The binder covers a largely loop-built surface of a cold-shock domain (CSD) protein. A charged loop and a short helical turn lie beside a longer loop that carries a phenylalanine among lysines and small residues. The binder is a nanobody, which meets this surface with its three variable loops, CDR1 to CDR3, and part of its framework.

Target: MGERQQGTVKWFNDEKGYGFITPADGGADLFVHFKAIETSGFKALKEGQTVSFVPEQGQKGPQAAQVRPESDA

Starting nanobody: QVQLQESGGGSVQAGGSLKLSCAASGRTDGILQMGWFRQAPGQDREFVATITTGGLTDYADSVKGRFTISRDNAKNTGYLQMNSLKPEDTAVYYCAALVRLPRGGGKMVVYWGQGTQVTVSS

Co-folded model of the target and the binder:
């Protein structure tokens, strides 16, 4: 279980519901599935959007969990 | 601008079913997701379900296995099939659309329908 970090959305495909987040600390990009997005509204991200997340190891590699938008898209 | 019109609400006994429809009109080419939200008296509006243009869905835990969201892209219409209804499902149900604006750097806005009442009696 990782500590909550900041990052920036690299890209997000709205039709397929996934994308990648670039961590602010300079680590490798993390996969994000739209179901991991924690909002009270629609679960979507925009390129360049600032988010926070908890890094974890997923079955297909490192991924972001508990993703929270920190700025408007 | 997108306009949304819900239909299919009404009263039903617990265990019953209803199917809500949401017809979208106007500038519908920017719709990324269609969804349903609900609001019971004295509570905040809560997420129920969403569907992307590619057919990927998500549901609130409280409705998983009982509700099914779908859409007909050709008709610009979304649907919410509600089965095994409980009194706790009583609420005004709002259709919503997440739309990417054609200008404005990819800004996304939400359009809302006017709501349709669903009442589930025990």

All structures and binding outcomes described here come from a model, and none has been measured. Numbering runs sequentially along each chain and follows no antibody scheme. Each round mutates the baseline, meaning the best nanobody so far.

## Round 1: L32Y, L98I and V110Y

Binder L32 in CDR1 rests against target D14, while L98 and V110 in CDR3 lie against target F42. With L32Y, L98I and V110Y together, predicted affinity declines, and the baseline stands. The model cannot place the variant reliably, so there are no new contacts to read. Crowding around F42 is plausible, but no single mutation can be blamed.

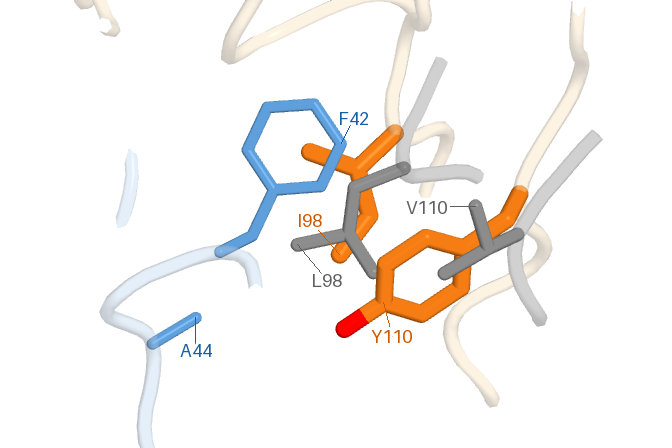
L98I and V110Y are shown with target F42 and A44, with old side chains gray, new ones orange and target residues blue, as in every close-up. Dashes in these pictures mark polar contacts in a single prediction; a bond that most other predictions lack is treated as absent in the text.

## Round 2: G35E

G35E replaces a CDR1 glycine that only grazes target F42. The model expects binding to fall sharply, and the mutation is dropped. No dependable complex emerges. Glycine probably leaves room for the phenylalanine ring, whereas glutamate would bring both bulk and charge into a nonpolar space.

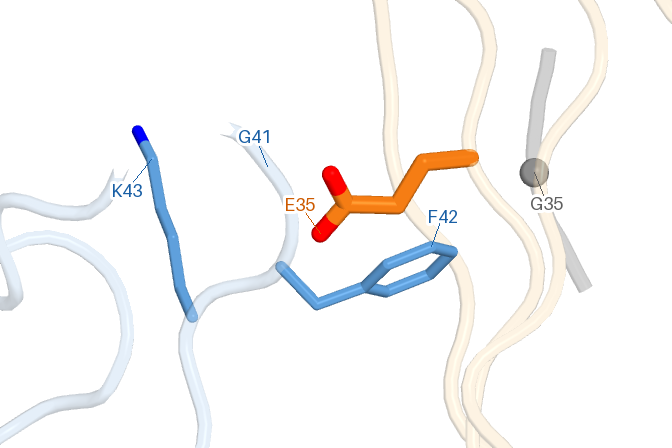
G35E is shown with target G41, F42 and K43.

## Round 3: R100K

R100K alters a CDR3 arginine that forms a salt bridge with target D14. Predicted recognition of the target is intact, and the baseline keeps its arginine. The lysine makes no lasting contact, which suggests that this particular bridge contributes little.

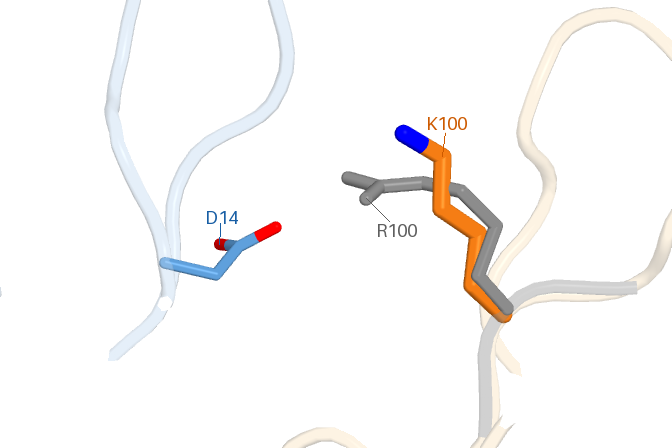
R100K is shown with target D14.

## Round 4: T53V

T53V exchanges a hydroxyl for a methyl group in CDR2, where the threonine brushes target E15. Computed affinity barely departs from the baseline, which is retained. Valine sits more closely against E15, but a nonpolar touch on a charged residue apparently earns little.

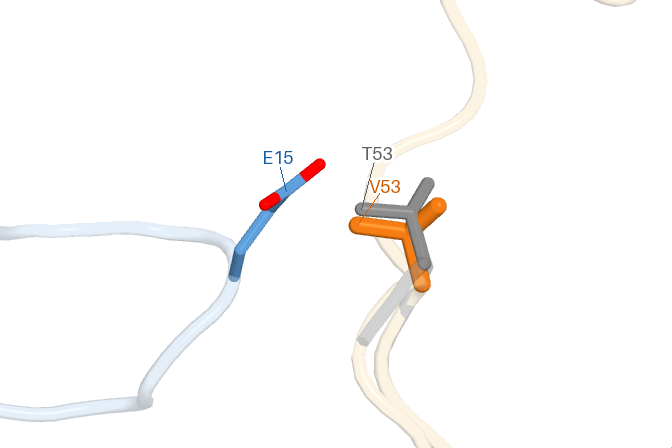
T53V is shown with target E15.

## Round 5: G35N

G35N returns to the glycine at the edge of target F42, with an uncharged side chain. Binding is expected to fall, though less than with glutamate, and glycine stays. The binding mode is again uncertain. Charge therefore cannot be the whole explanation at this position, and lack of room or the cost of burying a polar group would fit both results.

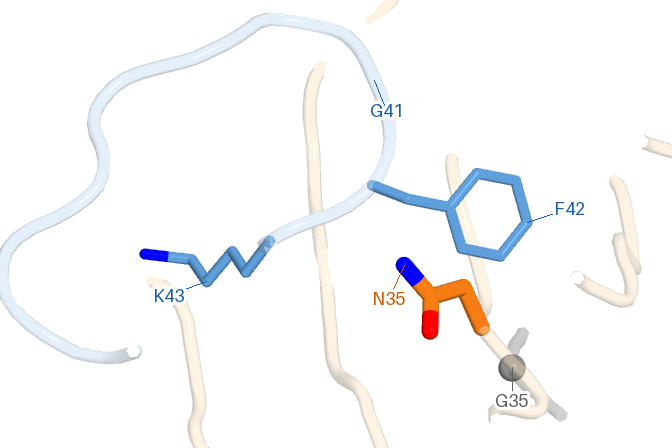
G35N is shown with target G41, F42 and K43.

## Round 6: L98F

L98F puts an aromatic ring in place of a leucine that presses against target F42. Modelled recognition is much poorer, and the variant is set aside. No reliable arrangement of the two chains is found. Although aromatic rings often pair well, this result and round 1 are consistent with a site that depends on the shape of leucine.

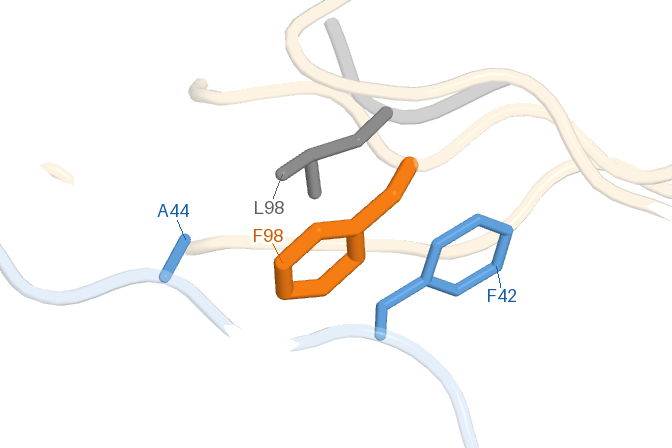
L98F is shown with target F42 and A44.

## Round 7: A96L

A96L enlarges a CDR3 alanine that also contacts target F42. Predicted affinity declines, so alanine remains. The model again settles on no trustworthy complex. The likely reading is that the pocket around F42 is already full, and extra hydrophobic bulk takes space that the ring needs.

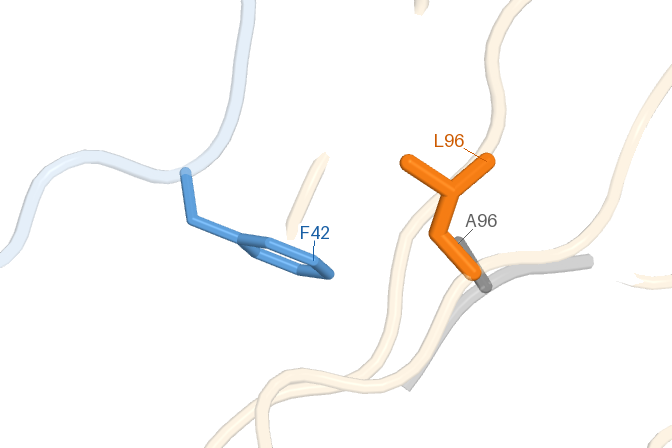
A96L is shown with target F42.

## Round 8: V109T

V109T changes a CDR3 residue with no persistent contact to the target. The model expects binding to hold, and the baseline is unchanged. Threonine also stays clear of the target, and its similar shape probably leaves the loop undisturbed.

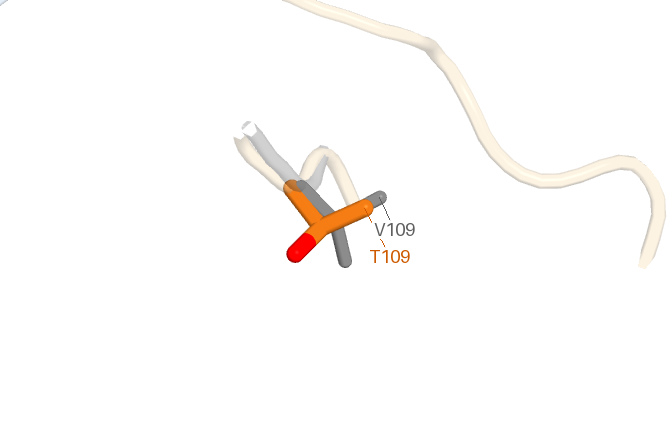
V109T is shown, with no target residue near enough to draw.

## Round 9: G54L, L56Q and G106A

Binder G54 skims target E15, L56 lies across target K16 and F34, and G106 skims target K46. In the variant carrying G54L, L56Q and G106A, predicted recognition is poorer, and none is kept. The complex is too uncertain to yield contacts. Lost glycine flexibility or weaker packing against F34 could be responsible, but the effects cannot be separated.

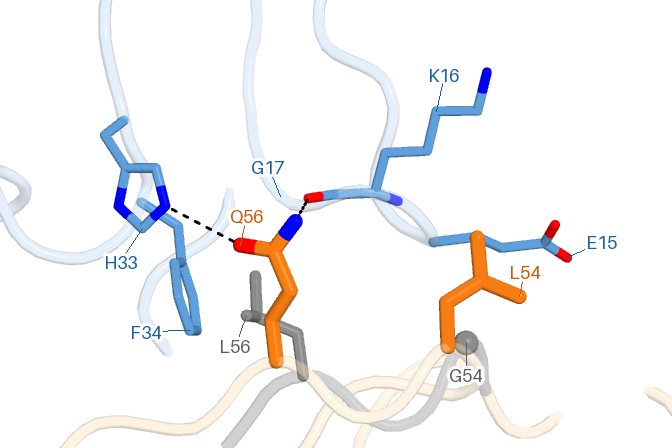
L56Q and G54L are shown with target E15, K16, G17, H33 and F34.

## Round 10: M108R

M108R replaces a CDR3 methionine that leans on target A44. Computed affinity improves, and this variant becomes the baseline. The arginine forms a salt bridge with target D14, donates a hydrogen bond to the backbone of L45 and lies against K46. Its length and its several hydrogen-bond donors seem to let it engage two target loops at once.

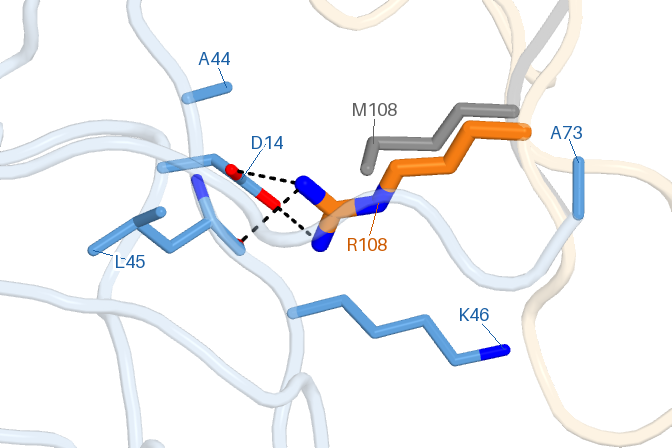
M108R is shown with target D14, A44, L45 and K46.

## Round 11: K107R

K107R alters the neighbouring lysine, which makes only glancing contact with target K46. Binding is expected to hold, and the mutation is not adopted. Arginine keeps the same charge and the same marginal contact, so the target probably sees little difference.

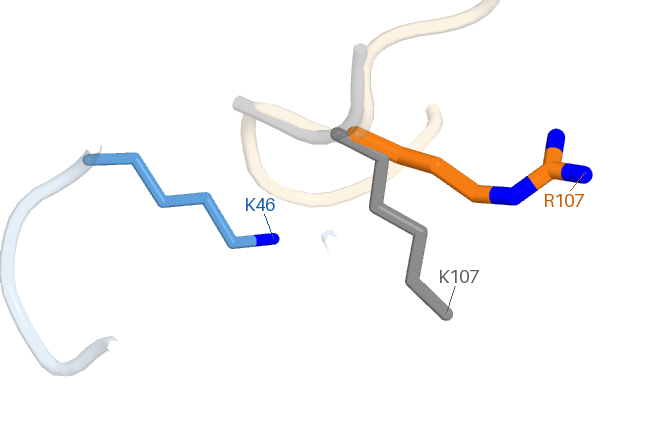
K107R is shown with target K46.

## Round 12: T52N

Binder T52 in CDR2 initially hydrogen-bonds to the backbone of target E15, but in the current baseline it only grazes D14 and E15. With T52N, predicted recognition is much better, and asparagine joins R108 in the baseline. It hydrogen-bonds to the backbone of both target residues. The amide reaches farther than the threonine hydroxyl, which probably suits the exposed main chain of this loop.

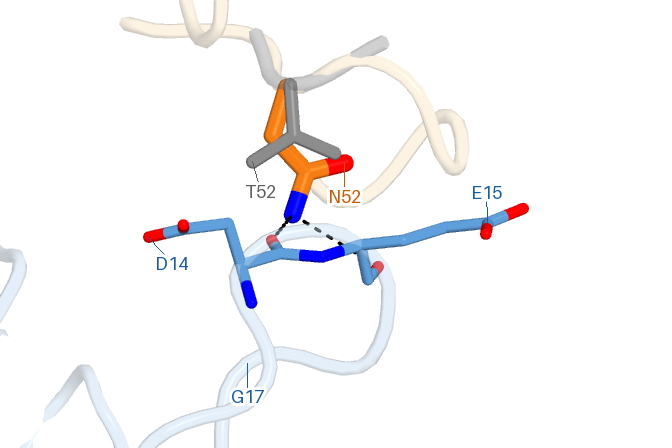
T52N is shown with target D14, E15 and G17.

## Round 13: G54Y, R108G and V110I

Binder G54 brushes target E15, R108 engages target D14, L45 and K46, and V110 contacts target F42. With G54Y, R108G and V110I, predicted affinity declines steeply, and the baseline stands.

Y54 hydrogen-bonds to E15 and rests on E15 and K16, and I110 still meets F42, but G108 holds nothing. Elsewhere, binder Q33 and N52 lose their bonds to the backbone of target K43 and D14, respectively, and binder L56 leaves K16. Removing the arginine is a likely contributor, although it is not isolated here.

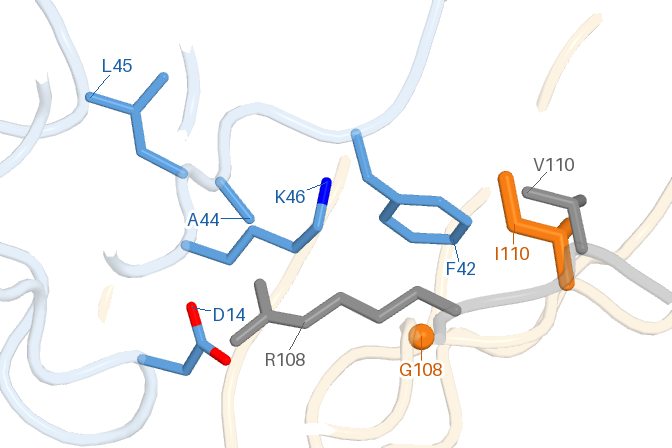
R108G and V110I are shown with target D14, F42, A44, L45 and K46.

## Round 14: T50D, D58A and V110Y

Binder T50 and V110 flank target F42, while D58 touches target F34, K35 and K43 and forms a salt bridge with K43. For T50D, D58A and V110Y together, the model expects binding to fall sharply, and all are discarded.

D50 and Y110 both stay against F42 and add hydrogen bonds to the backbone of K43 and F42, respectively. Binder F47 also reaches K43. A58 still touches F34 and K43, but the salt bridge and the K35 contact are gone. That loss, or a carboxylate beside the F42 ring, may outweigh the added bonds.

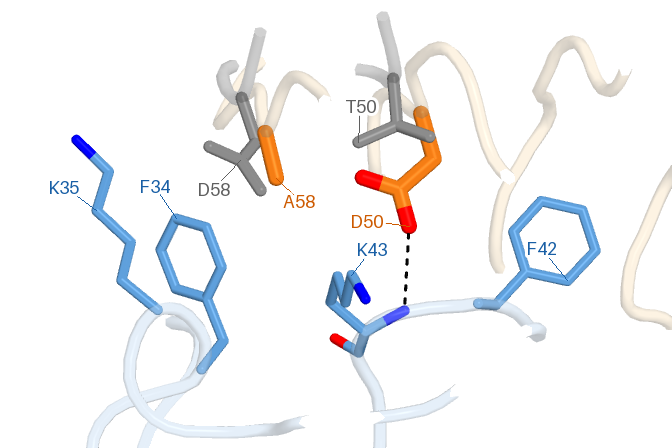
D58A and T50D are shown with target F34, K35, F42 and K43.

## Round 15: T50G, G106D and K107R

Binder T50 lies against target F42, and G106 and K107 both skim target K46. In the variant with T50G, G106D and K107R, modelled recognition is better, and all three are carried forward.

G50 hardly reaches F42, D106 settles against K46, and R107 remains marginal. Binder F47 gains contact with target G41, while binder D58 leaves F34. Since K107R alone made little difference earlier, the gain more plausibly comes from extra room near F42 or from an acid beside K46, although no salt bridge appears there.

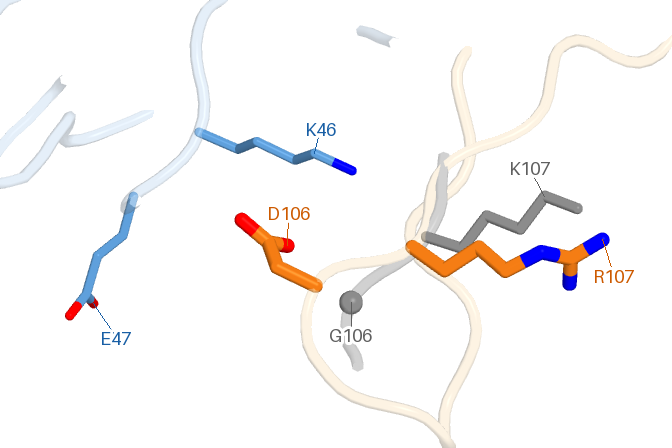
G106D and K107R are shown with target K46 and E47.

## Round 16: L32R, D58Q and R107V

Binder L32 rests on target D14, D58 pairs with the charge of target K43, and R107 grazes target K46. With L32R, D58Q and R107V, computed affinity declines steeply, and the baseline is retained.

R32 gains a salt bridge with D14, and V107 makes no lasting contact. Q58 still touches K43 and hydrogen-bonds to its backbone, but cannot pair with its charge. Both variants lacking D58 fare badly, which suggests that its salt bridge matters, though each carries other mutations.

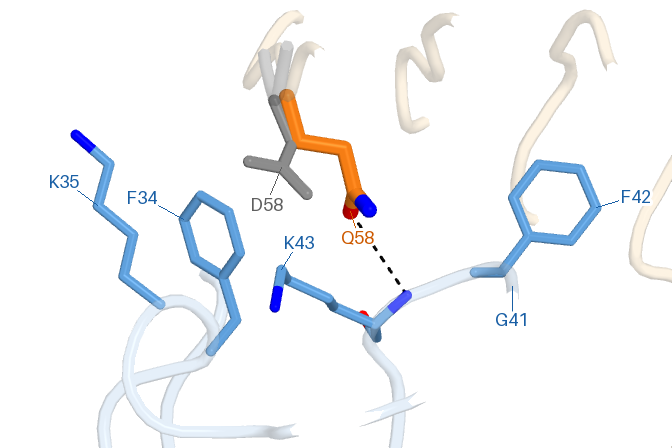
D58Q is shown with target F34, K35, G41, F42 and K43.

## Round 17: L56R

L56R replaces the CDR2 leucine that spans target K16 and F34. The model expects binding to hold, and leucine stays. Arginine keeps both contacts, presumably through its aliphatic stem, and adds a hydrogen bond to the K16 backbone. Binder D106 meanwhile loses contact with target K46, so the changes may offset one another.

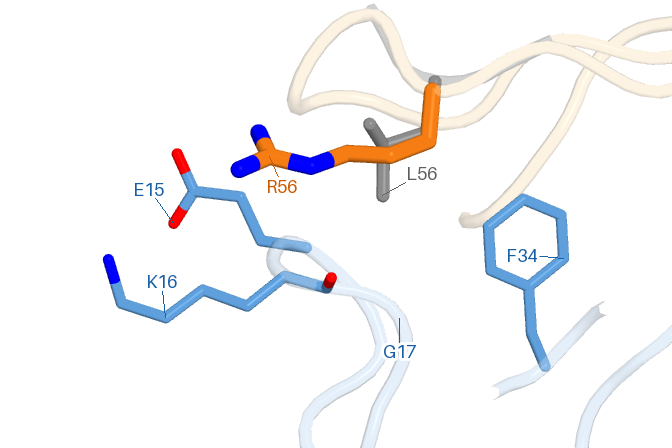
L56R is shown with target E15, K16, G17 and F34.

## Round 18: R108E

R108E reverses the charge of the residue that bridges to target D14 and hydrogen-bonds to the L45 backbone. Predicted recognition is poorer, and arginine is kept. Glutamate loses both interactions and merely brushes target K46, which binder D106 no longer contacts. Binder R100 regains a salt bridge with D14, apparently without making up the loss. Together with round 10, this points to a preference for a long, positive hydrogen-bond donor at position 108.

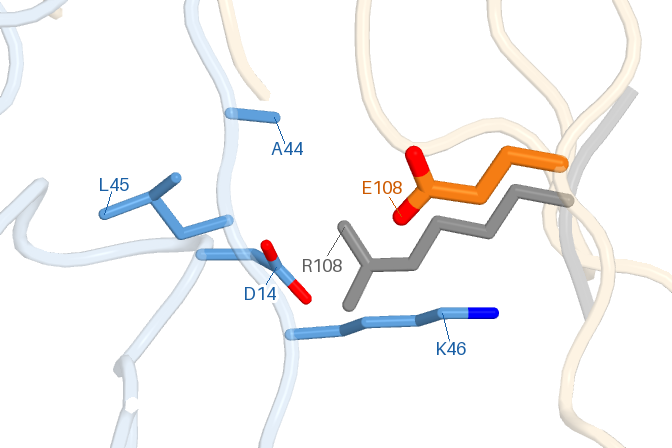
R108E is shown with target D14, A44, L45 and K46.

## The resulting design

The best design is the baseline from round 15, carrying T50G, T52N, G106D, K107R and M108R. It is predicted to bind far better than the starting nanobody, and the model is confident of its interface.

Final nanobody: QVQLQESGGGSVQAGGSLKLSCAASGRTDGILQMGWFRQAPGQDREFVAGINTGGLTDYADSVKGRFTISRDNAKNTGYLQMNSLKPEDTAVYYCAALVRLPRGGDRRVVYWGQGTQVTVSS

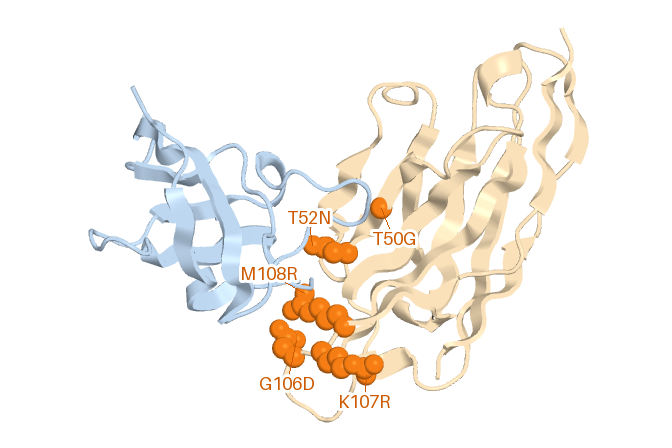
The whole final complex is shown with the target pale blue, the binder pale orange and side chains that differ from the start as orange spheres.

## What the target wants from a binder

The predictions favor a close-fitting pocket for target F42, lined by binder Q33, F37, A96, L98 and V110, with F37 and F47 against the adjacent target G41. Glycine at 35, alanine at 96 and leucine at 98 suit this pocket, and glycine at 50 is compatible with it.

Around the pocket, the predictions favor specific polar partners. The best supported are asparagine at 52, for the backbone of target D14 and E15, and arginine at 108, for the D14 side chain and L45 backbone. Binder Q33 holds the backbone of target K43. Aspartate at 58 for K43 and at 106 for K46 also appear suitable, though that evidence comes from combined mutations. Position 56 accepts leucine or arginine across target K16 and F34, and positions 53, 100, 107 and 109 tolerate the conservative exchanges tried.

The predictions disfavor added bulk or polar side chains deep in the F42 pocket, an acid at 108 and, less certainly, loss of the charge at 58. They also caution against judging a mutation by its new contacts alone, since several variants add a hydrogen bond or salt bridge and are still expected to bind more weakly.